# Side-chain swaps in a minibinder against acylphosphatase

The target is acylphosphatase from Rhodobacterales: MQVTEEFVLEGKLGSADLSPWLLRHAGKLGLAIALRVQTDERLEMTLSGAPDLLDAMEMGCLLGPYDIWVDSVARIRSGCRNGG

The starting binder is: SKFIEKMKEVLEKAQAEGNVTDVLAAVVRLIKELREDRSIKKRFIKAMKKLFEEVENGNFKSPEDLLKKMAKLFVKALKEVIEEVEEEEEEAQ

Predicted structure:
């Protein structure tokens, strides 16, 4: 079963290596990923895949590459509503 | 000390069941939900980051293999930090 979630990361994220790392790690887990917003303190992305693999991605985000410190990861499951 | 008690609960569950996804979920909840003992939490996260870098640099065969290696490093980090903190408490008595 595939689900889509928005991940919001906050912390010290000012590294050029962060987004390539996120794309690579999501790829290792077989997740679809789209980066939305990135600043030095906040990153928003959309991830789609199996729920267990999204859990693994969350842990990867909490740890991240060495030069990043993540204070929080928030996950927002997308509601699907037909009608628009 | 509440963080250490939760770490011990996660460790016992991991050793008893061996289910990788359950171990991962328990560790994530431990990190996200407990705000007590922030210095111990930071030590645990730092230990995991160090071990995680080794897993990321190593070879793995599949996403499942990666998850198994992550679960093993979490167990190792749990044991190391619990042991260090308990030794410090004994020295303080």
């Amino acid at each position: 079963m595939q689900v889509t979630e928005e991940f919001v990361l906050e912390g010290k994220l000012g590294s050029a290596d962060l987004s390539p790392w996120l794309l690579r790690h999501a790829g290792k887990l077989g997740l679809a990923i789209a980066l939305r917003v990135q600043t030095d303190e906040r990153l928003e992305m959309t991830l789609s895949g199996a729920p267990d693999l999204l859990d693994a991605m969350e842990m990867g985000c909490l740890l991240g590459p060495y030069d990043i410190w993540v204070d929080s990861v928030a996950r927002i499951r997308s509601g699907c509503r037909n009608g628009g | 000390s509440k963080f250490i008690e939760k770490m011990k609960e996660v460790l016992e569950k991991a050793q008893a069941e061996g289910n990788v996804t359950d171990v991962l979920a328990a560790v994530v909840r431990l990190i996200k939900e407990l705000r007590e003992d922030r210095s111990i939490k930071k030590r645990f996260i730092k230990a995991m980051k160090k071990l995680f870098e080794e897993v990321e640099n190593g070879n793995f065969k599949s996403p499942e293999d990666l998850l198994k290696k992550m679960a093993k490093l979490f167990v190792k980090a749990l044991k190391e930090v619990i042991e260090e903190v308990e030794e410090e408490e004994e020295e303080a008595q």

All structures and effects on binding described here are computed, not measured.

## Lys32→Glu/Phe60→Met/Pro63→Phe

Predicted affinity is far lower than for the starting binder, which remains the reference. In the reference, binder Lys32 forms a salt bridge with target Glu58, while binder Phe60 and Pro63 rest against target Lys28 and Leu29. The mutant has no reliable binding pose. Replacing the salt bridge with a pair of like charges is a plausible cause, although the other swaps may contribute.

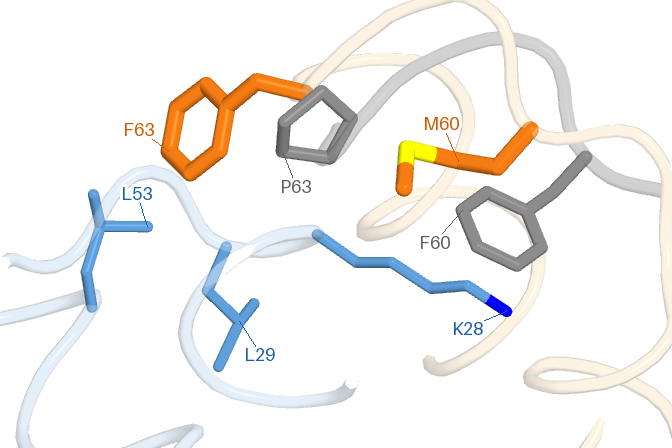
Pro63→Phe and Phe60→Met near target Lys28, Leu29 and Leu53, with old side chains gray, new ones orange and target residues blue. Each close-up shows one of several predicted models, with close polar atoms joined by dashes; some don't hold up in repeat predictions, and the text doesn't count them.

## Ile45→Met/Glu56→Gly/Phe60→Asn

This mutant has much lower predicted affinity and is set aside. Binder Ile45 normally lies against target Trp69, and binder Glu56 hydrogen-bonds to target His25 and pairs with target Lys28. Glycine can make neither side-chain interaction and tends to destabilize helices, while asparagine gives up the aromatic surface of binder Phe60. These are possible costs only, since the new complex cannot be modelled with confidence.

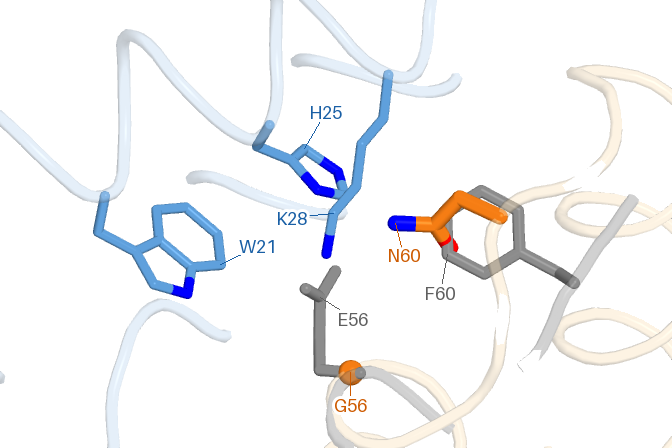
Glu56→Gly and Phe60→Asn, laid onto the reference pose near target Trp21, His25 and Lys28.

## Lys49→Gln/Phe52→Tyr/Met70→Gln

Predicted affinity is lower, so the reference stands. Binder Lys49 donates hydrogen bonds to the backbone of target Leu63, Pro65 and Ile68, a job suited to its long reach and charged tip. Binder Phe52 sits among target Trp21, His25, Gly60 and Leu63, and binder Met70 touches target Met59. The mutant's pose is uncertain, but it may suffer from a shorter, neutral donor and from polar groups in largely nonpolar surroundings.

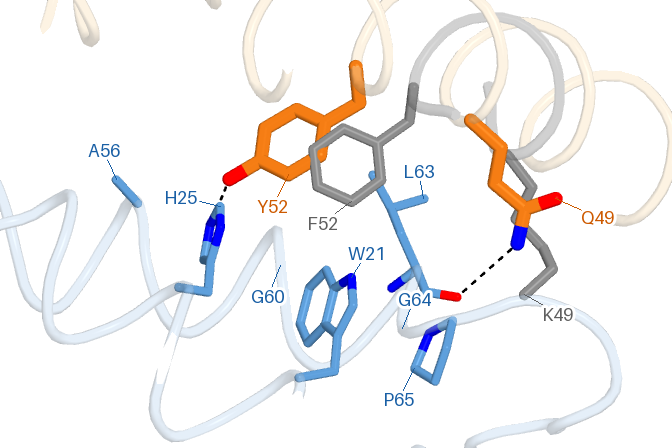
Lys49→Gln and Phe52→Tyr beside target Trp21, His25, Leu63 and Pro65.

## Leu24→Ala/Lys49→Glu/Glu53→Trp

The swaps give far lower predicted affinity and are dropped. Alanine removes most of binder Leu24, which covers target Asp55, Ala56 and Met59. Glutamate at binder position 49 cannot donate hydrogen bonds to backbone carbonyls and would probably repel them. Binder Glu53 only grazes target Tyr66, and without a dependable pose the effect of a tryptophan there is unknown.

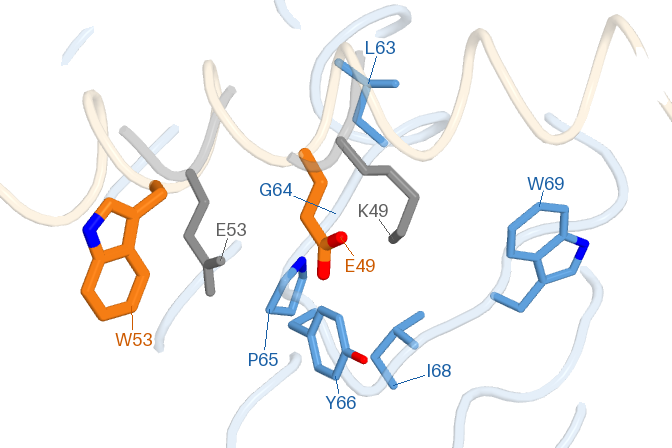
Lys49→Glu and Glu53→Trp, superimposed on the reference pose along target Leu63 to Trp69.

## Met48→Ser/Lys49→Thr/Leu66→Trp/Leu67→Trp

Predicted affinity is much lower, and the reference is kept. Binder Met48 and Lys49, which both lean on target Leu63, become short polar residues. Bulky tryptophans replace binder Leu66, against target Leu29, and binder Leu67, against target Leu53 and Ala56. No convincing pose emerges, perhaps because one side of the interface is hollowed out while the other is crowded.

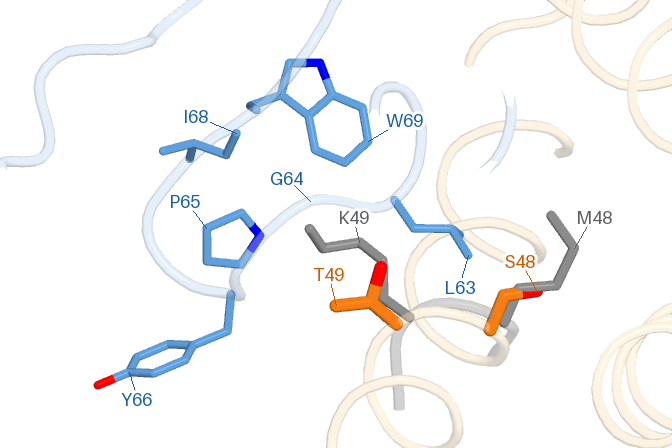
Lys49→Thr and Met48→Ser near target Leu63, Pro65 and Ile68.

## Leu24→Phe/Val28→Asp/Ile31→Thr/Glu56→Ala

This combination is rejected, with far lower predicted affinity and an unresolved pose. Binder Leu24, Val28 and Ile31 line the second helix and all touch target Met59. The swaps make this row bulkier at one end and more polar elsewhere, putting an aspartate where it could repel target Glu58. Alanine also removes the bonds from binder Glu56 to target His25 and Lys28.

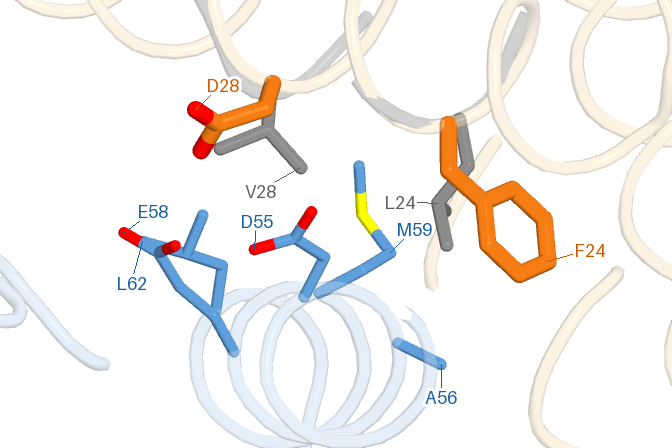
Leu24→Phe and Val28→Asp, laid onto the reference pose near target Asp55, Glu58 and Met59.

## Lys32→His/Lys49→Met/Glu56→Gln/Pro63→Gln

Much lower predicted affinity leaves the reference unchanged. At binder position 32, histidine is shorter than lysine and mostly neutral, making it a less likely partner for target Glu58. Methionine mimics the stem of binder Lys49 but lacks the amino group that bonds to the target backbone. The glutamines alter contacts with target His25, Lys28 and Leu29, but the uncertain pose leaves their roles open.

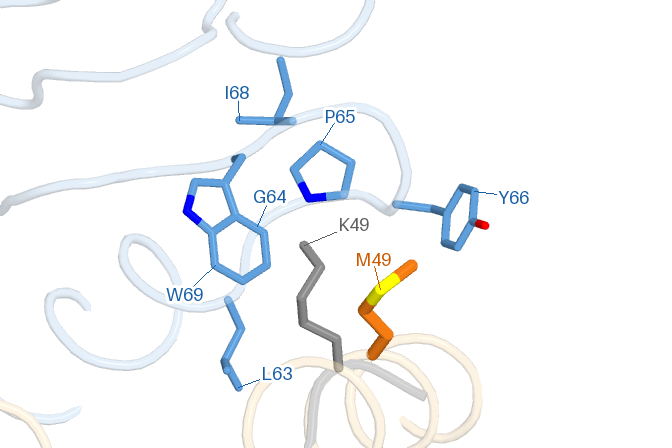
Lys49→Met, superimposed on the reference pose beside target Leu63, Pro65 and Ile68.

## Ala25→Lys/Phe52→Leu/Leu66→Phe/Leu67→Met

Predicted affinity is higher, and this mutant becomes the reference. Binder Lys25 forms a salt bridge with target Asp55, where alanine made no steady contact. Binder Leu52 keeps target Trp21, His25 and Leu63 as neighbours but no longer reaches Gly60. The ring of binder Phe66 extends beyond target Leu29 to His25 and Lys28, and binder Met67 adds target Asp52 to its contacts with Leu53 and Ala56.

Elsewhere, binder Thr21 gains a hydrogen bond to target Asp52, while binder Glu56 loses its salt bridge and binder Lys32 loses a hydrogen bond to the backbone of target Val73. The new charge pair and broader packing probably outweigh these losses, though no single swap can be credited.

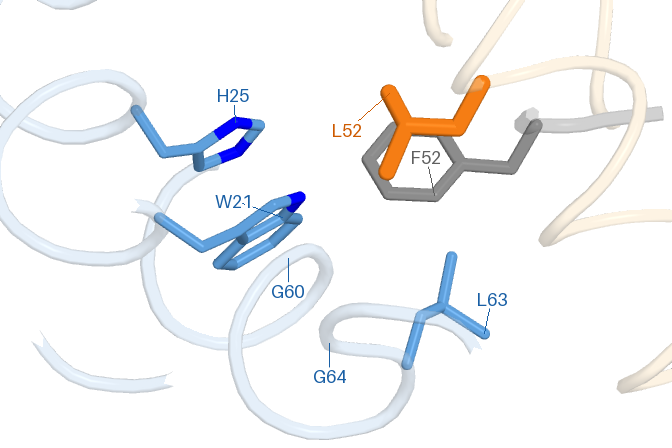
Phe52→Leu among target Trp21, His25, Gly60 and Leu63.

## Val28→Thr/Leu52→Phe/Glu64→Arg

Predicted affinity is essentially unchanged, and the swaps are not retained. Binder Arg64 pairs with target Asp52 and lies against target Leu53, which the glutamate hardly reached. However, binder Thr28 loses target Met59 and Leu62, binder Phe52 loses target Leu63, and the Thr21 hydrogen bond from the binder disappears. Gains and losses may cancel, so a new salt bridge is no guarantee of progress.

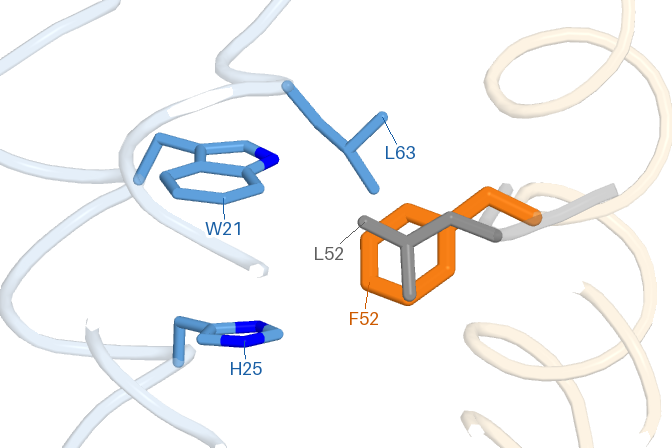
Leu52→Phe beside target Trp21, His25 and Leu63.

## Lys25→Arg/Lys49→Thr/Glu56→Tyr

The mutant is discarded with far lower predicted affinity and no trustworthy pose. Arginine preserves the charge that binder position 25 offers target Asp55, so the other swaps seem likelier causes. Threonine is probably too short to reach the backbone groups held by binder Lys49, and tyrosine may crowd the place where binder Glu56 meets target His25 and Lys28.

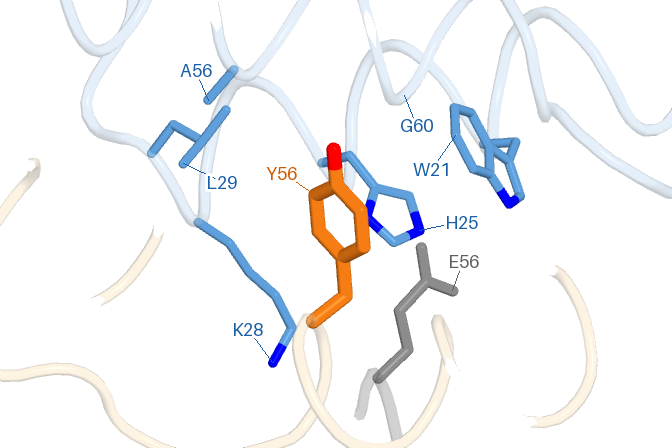
Glu56→Tyr near target Trp21, His25 and Lys28.

## Lys32→Arg/Lys42→Gly/Phe60→Leu/Met67→Arg

Predicted affinity is much lower, and the reference holds. Arginine could in principle keep the salt bridge from binder position 32 to target Glu58. Glycine, however, removes the binder side chain lying on target Trp69, and leucine offers target Lys28 less surface. Binder Arg67 brings a charge toward target Asp52, but also toward nonpolar Leu53 and Ala56. The pose is too doubtful to separate these effects.

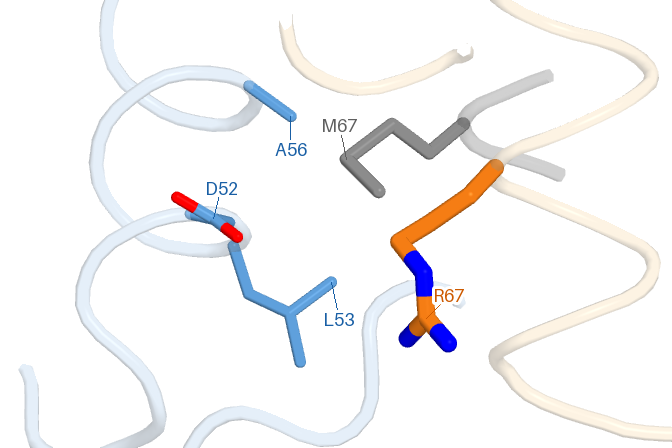
Met67→Arg beside target Asp52, Leu53 and Ala56.

## Val28→Tyr/Lys32→Tyr/Ile45→Trp/Lys50→Val

These swaps yield far lower predicted affinity and are abandoned. Large rings replace binder Val28, against target Glu58, Met59 and Leu62, and binder Ile45, against target Leu63 and Trp69. Binder Tyr32 cannot form the salt bridge, while binder Lys50 only brushed target Tyr66. Crowding and lost charge pairing may explain why no clear pose is found.

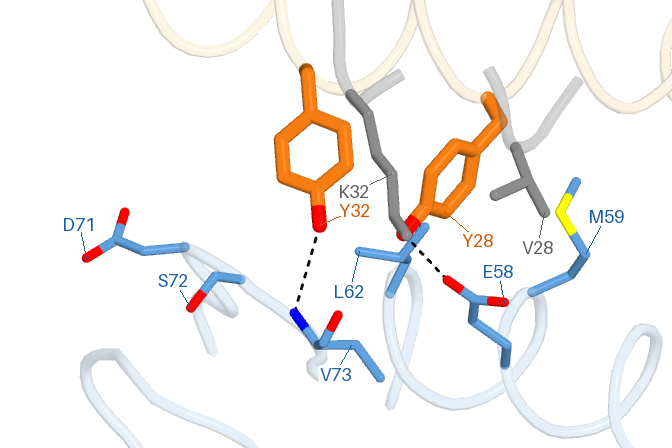
Val28→Tyr and Lys32→Tyr near target Glu58, Met59, Leu62 and Val73.

## Asn19→Ser/Glu56→Gln/Lys69→Ala

The mutant has higher predicted affinity and takes over as the reference. Like the glutamate, binder Gln56 hydrogen-bonds to target His25 and, through a backbone interaction, to target Lys28. It also lies against target Trp21 and hydrogen-bonds to it. Binder Gly58 gains a backbone hydrogen bond with target Lys28, and binder Lys32 recovers target Val73, while binder Thr21 loses its hydrogen bond and binder Phe60 leaves target Lys28.

Binder positions 19 and 69 make no steady target contact before or after, so Gln56 is the most direct candidate, although indirect effects remain possible. Its earlier poor showing may reflect the accompanying loss of binder Lys32 and Lys49.

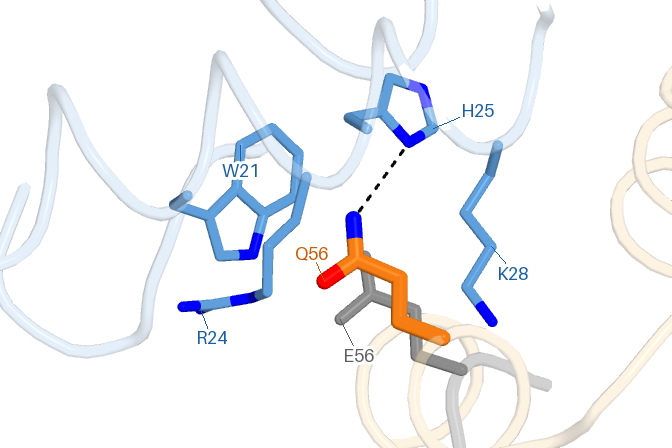
Glu56→Gln among target Trp21, Arg24, His25 and Lys28.

## Lys42→Met/Lys49→Gln/Phe74→Leu

Predicted affinity is lower, so none of these swaps is kept. Binder Met42 still rests on target Trp69. Binder Gln49 retains hydrogen bonds to the backbone of target Leu63 and Pro65, but misses Ile68 and shifts its packing from Leu63 to Tyr66. Binder Leu74 keeps target Met59 but loses Leu63. Incomplete backbone bonding and thinner cover over target Leu63 may both matter.

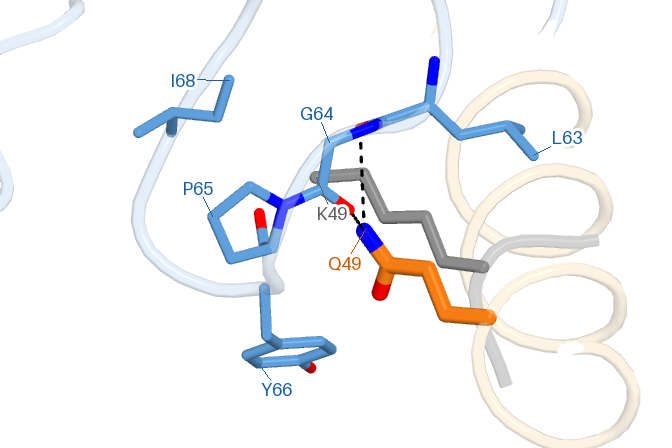
Lys49→Gln beside target Leu63, Pro65, Tyr66 and Ile68.

## Thr21→Asn/Ile45→Met/Met48→Ile

Predicted affinity is far lower, and the reference stays. Binder Asn21 hydrogen-bonds to target Asp52, which threonine scarcely touched. Binder Met45 moves from target Trp69 to Leu63, and binder Ile48 keeps target Leu63 but loses Met59. Binder Lys41 replaces Lys42 against target Trp69, and the bond to target Val73 is lost. The changes suggest a less favorable seating of the third helix, but do not fully explain so large a drop.

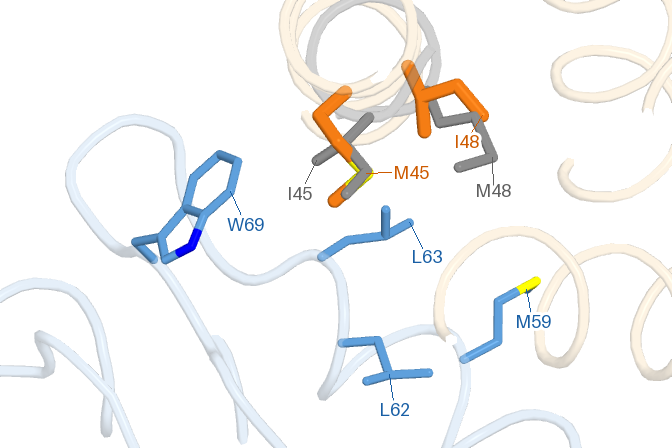
Ile45→Met and Met48→Ile near target Met59, Leu63 and Trp69.

## Leu24→Ile/Val28→Thr/Glu64→Gln

Higher predicted affinity makes this mutant the reference. Binder Ile24 touches target Ala56 as leucine did, and binder Gln64 remains at the fringe of target Leu53. Binder Thr28 keeps target Glu58 but gives up Met59 and Leu62. Farther away, binder Glu53 now rests on target Tyr66 and hydrogen-bonds to it, while binder Gln56 loses its bond to target Trp21 and binder Met70 leaves target Met59.

The contacts at the swapped positions do not explain the gain. Removing a negative charge near target Asp52 might help, but that is an inference.

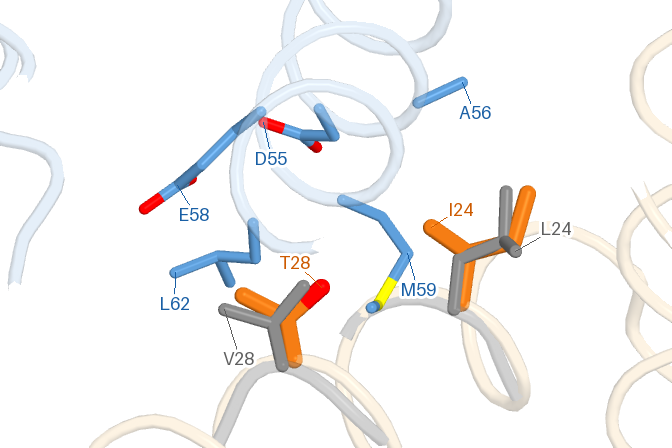
Val28→Thr and Leu24→Ile near target Ala56, Glu58, Met59 and Leu62.

## Lys49→Glu/Leu52→Phe/Gln56→Asn/Phe66→Lys

With much lower predicted affinity and no reliable pose, this mutant is dropped. Binder Glu49 again points an acid toward target backbone carbonyls. Binder Asn56 may fall short of target Trp21 and His25, and binder Lys66 replaces an aromatic contact with a positive charge near target Lys28. Phenylalanine at binder position 52 was tolerated earlier, making it a weaker suspect.

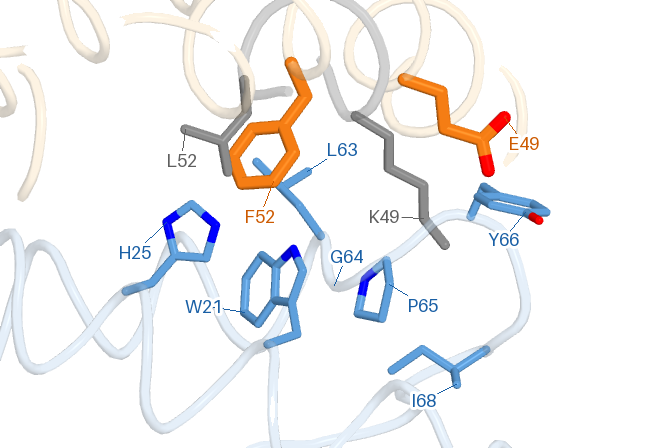
Lys49→Glu and Leu52→Phe near target Trp21, His25, Leu63 and Ile68.

## Val27→Ile/Met48→Ile/Lys50→Met/Met70→Lys

Predicted affinity is lower, and the reference is retained. Binder Ile27 and Ile48 preserve contacts with target Met59 and Leu63, respectively, while binder Met50 loses a marginal contact with target Tyr66. Binder Lys70 hydrogen-bonds to target His25 and the backbone of Ala56, but puts a charge beside target Met59. The cost of shielding that charge from water, along with the lost bond from binder Glu53 to target Tyr66, may outweigh the new contacts.

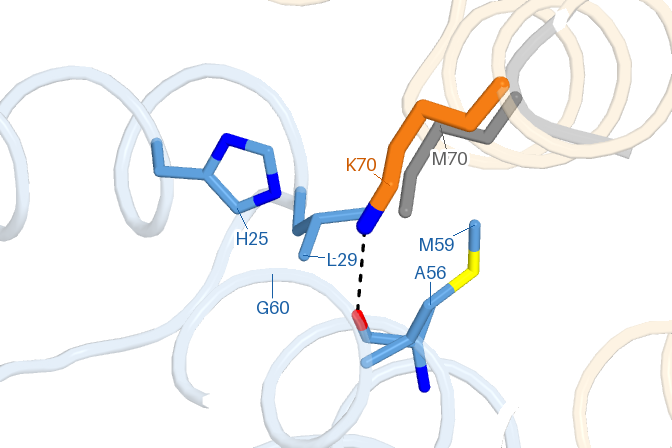
Met70→Lys among target His25, Ala56 and Met59.

## The resulting binder

The best design combines Ala25→Lys/Phe52→Leu/Leu66→Phe/Leu67→Met, Asn19→Ser/Glu56→Gln/Lys69→Ala and Leu24→Ile/Val28→Thr/Glu64→Gln. Its predicted affinity is far higher than that of the starting binder, and its interface is modelled with confidence.

Its sequence is: SKFIEKMKEVLEKAQAEGSVTDVIKAVTRLIKELREDRSIKKRFIKAMKKLLEEVQNGNFKSPQDFMKAMAKLFVKALKEVIEEVEEEEEEAQ

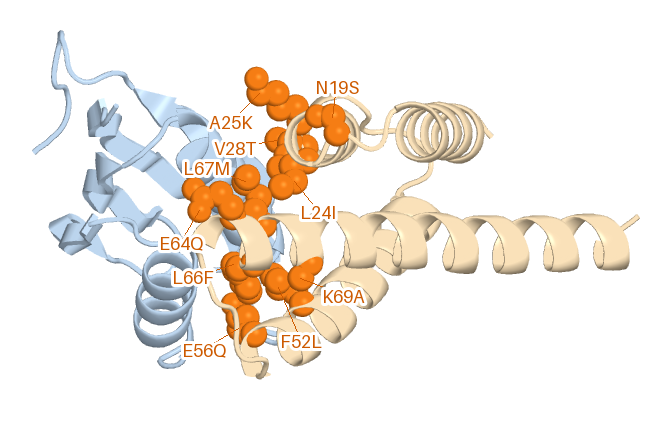
The final complex, with the target pale blue, the binder pale orange and side chains that differ from the start as orange spheres.

## What the target wants from a binder

The predictions favor nonpolar cover for the target's helical face. Binder Ile24, Val27, Ile31, Met48, Leu52 and Phe74 spread across target Ala56, Met59, Leu62, Leu63 and Trp21, with binder Ile45 and Lys42 against target Trp69. Binder Phe66, Met67 and Met70 cover the patch around target His25, Leu29, Leu53 and Ala56. Binder position 28 suits a small branched residue, either valine or threonine.

The favored polar contacts need both reach and the appropriate charge. Binder Lys25 and Lys32 pair with target Asp55 and Glu58, binder Lys49 bonds to the backbone of target Leu63, Pro65 and Ile68, and binder Gln56 meets target Trp21 and His25. At the edge, binder Glu53 bonds to target Tyr66. Every mutant that replaces Lys32 or Lys49 has lower predicted affinity.

The predictions disfavor acids at binder positions 28, 32 and 49, shortened side chains at 56, positive charges at 66, 67 and 70, and oversized rings at 28 and 45. Because the swaps always come in groups, these preferences are inferences from combinations, and the contribution of each residue remains uncertain.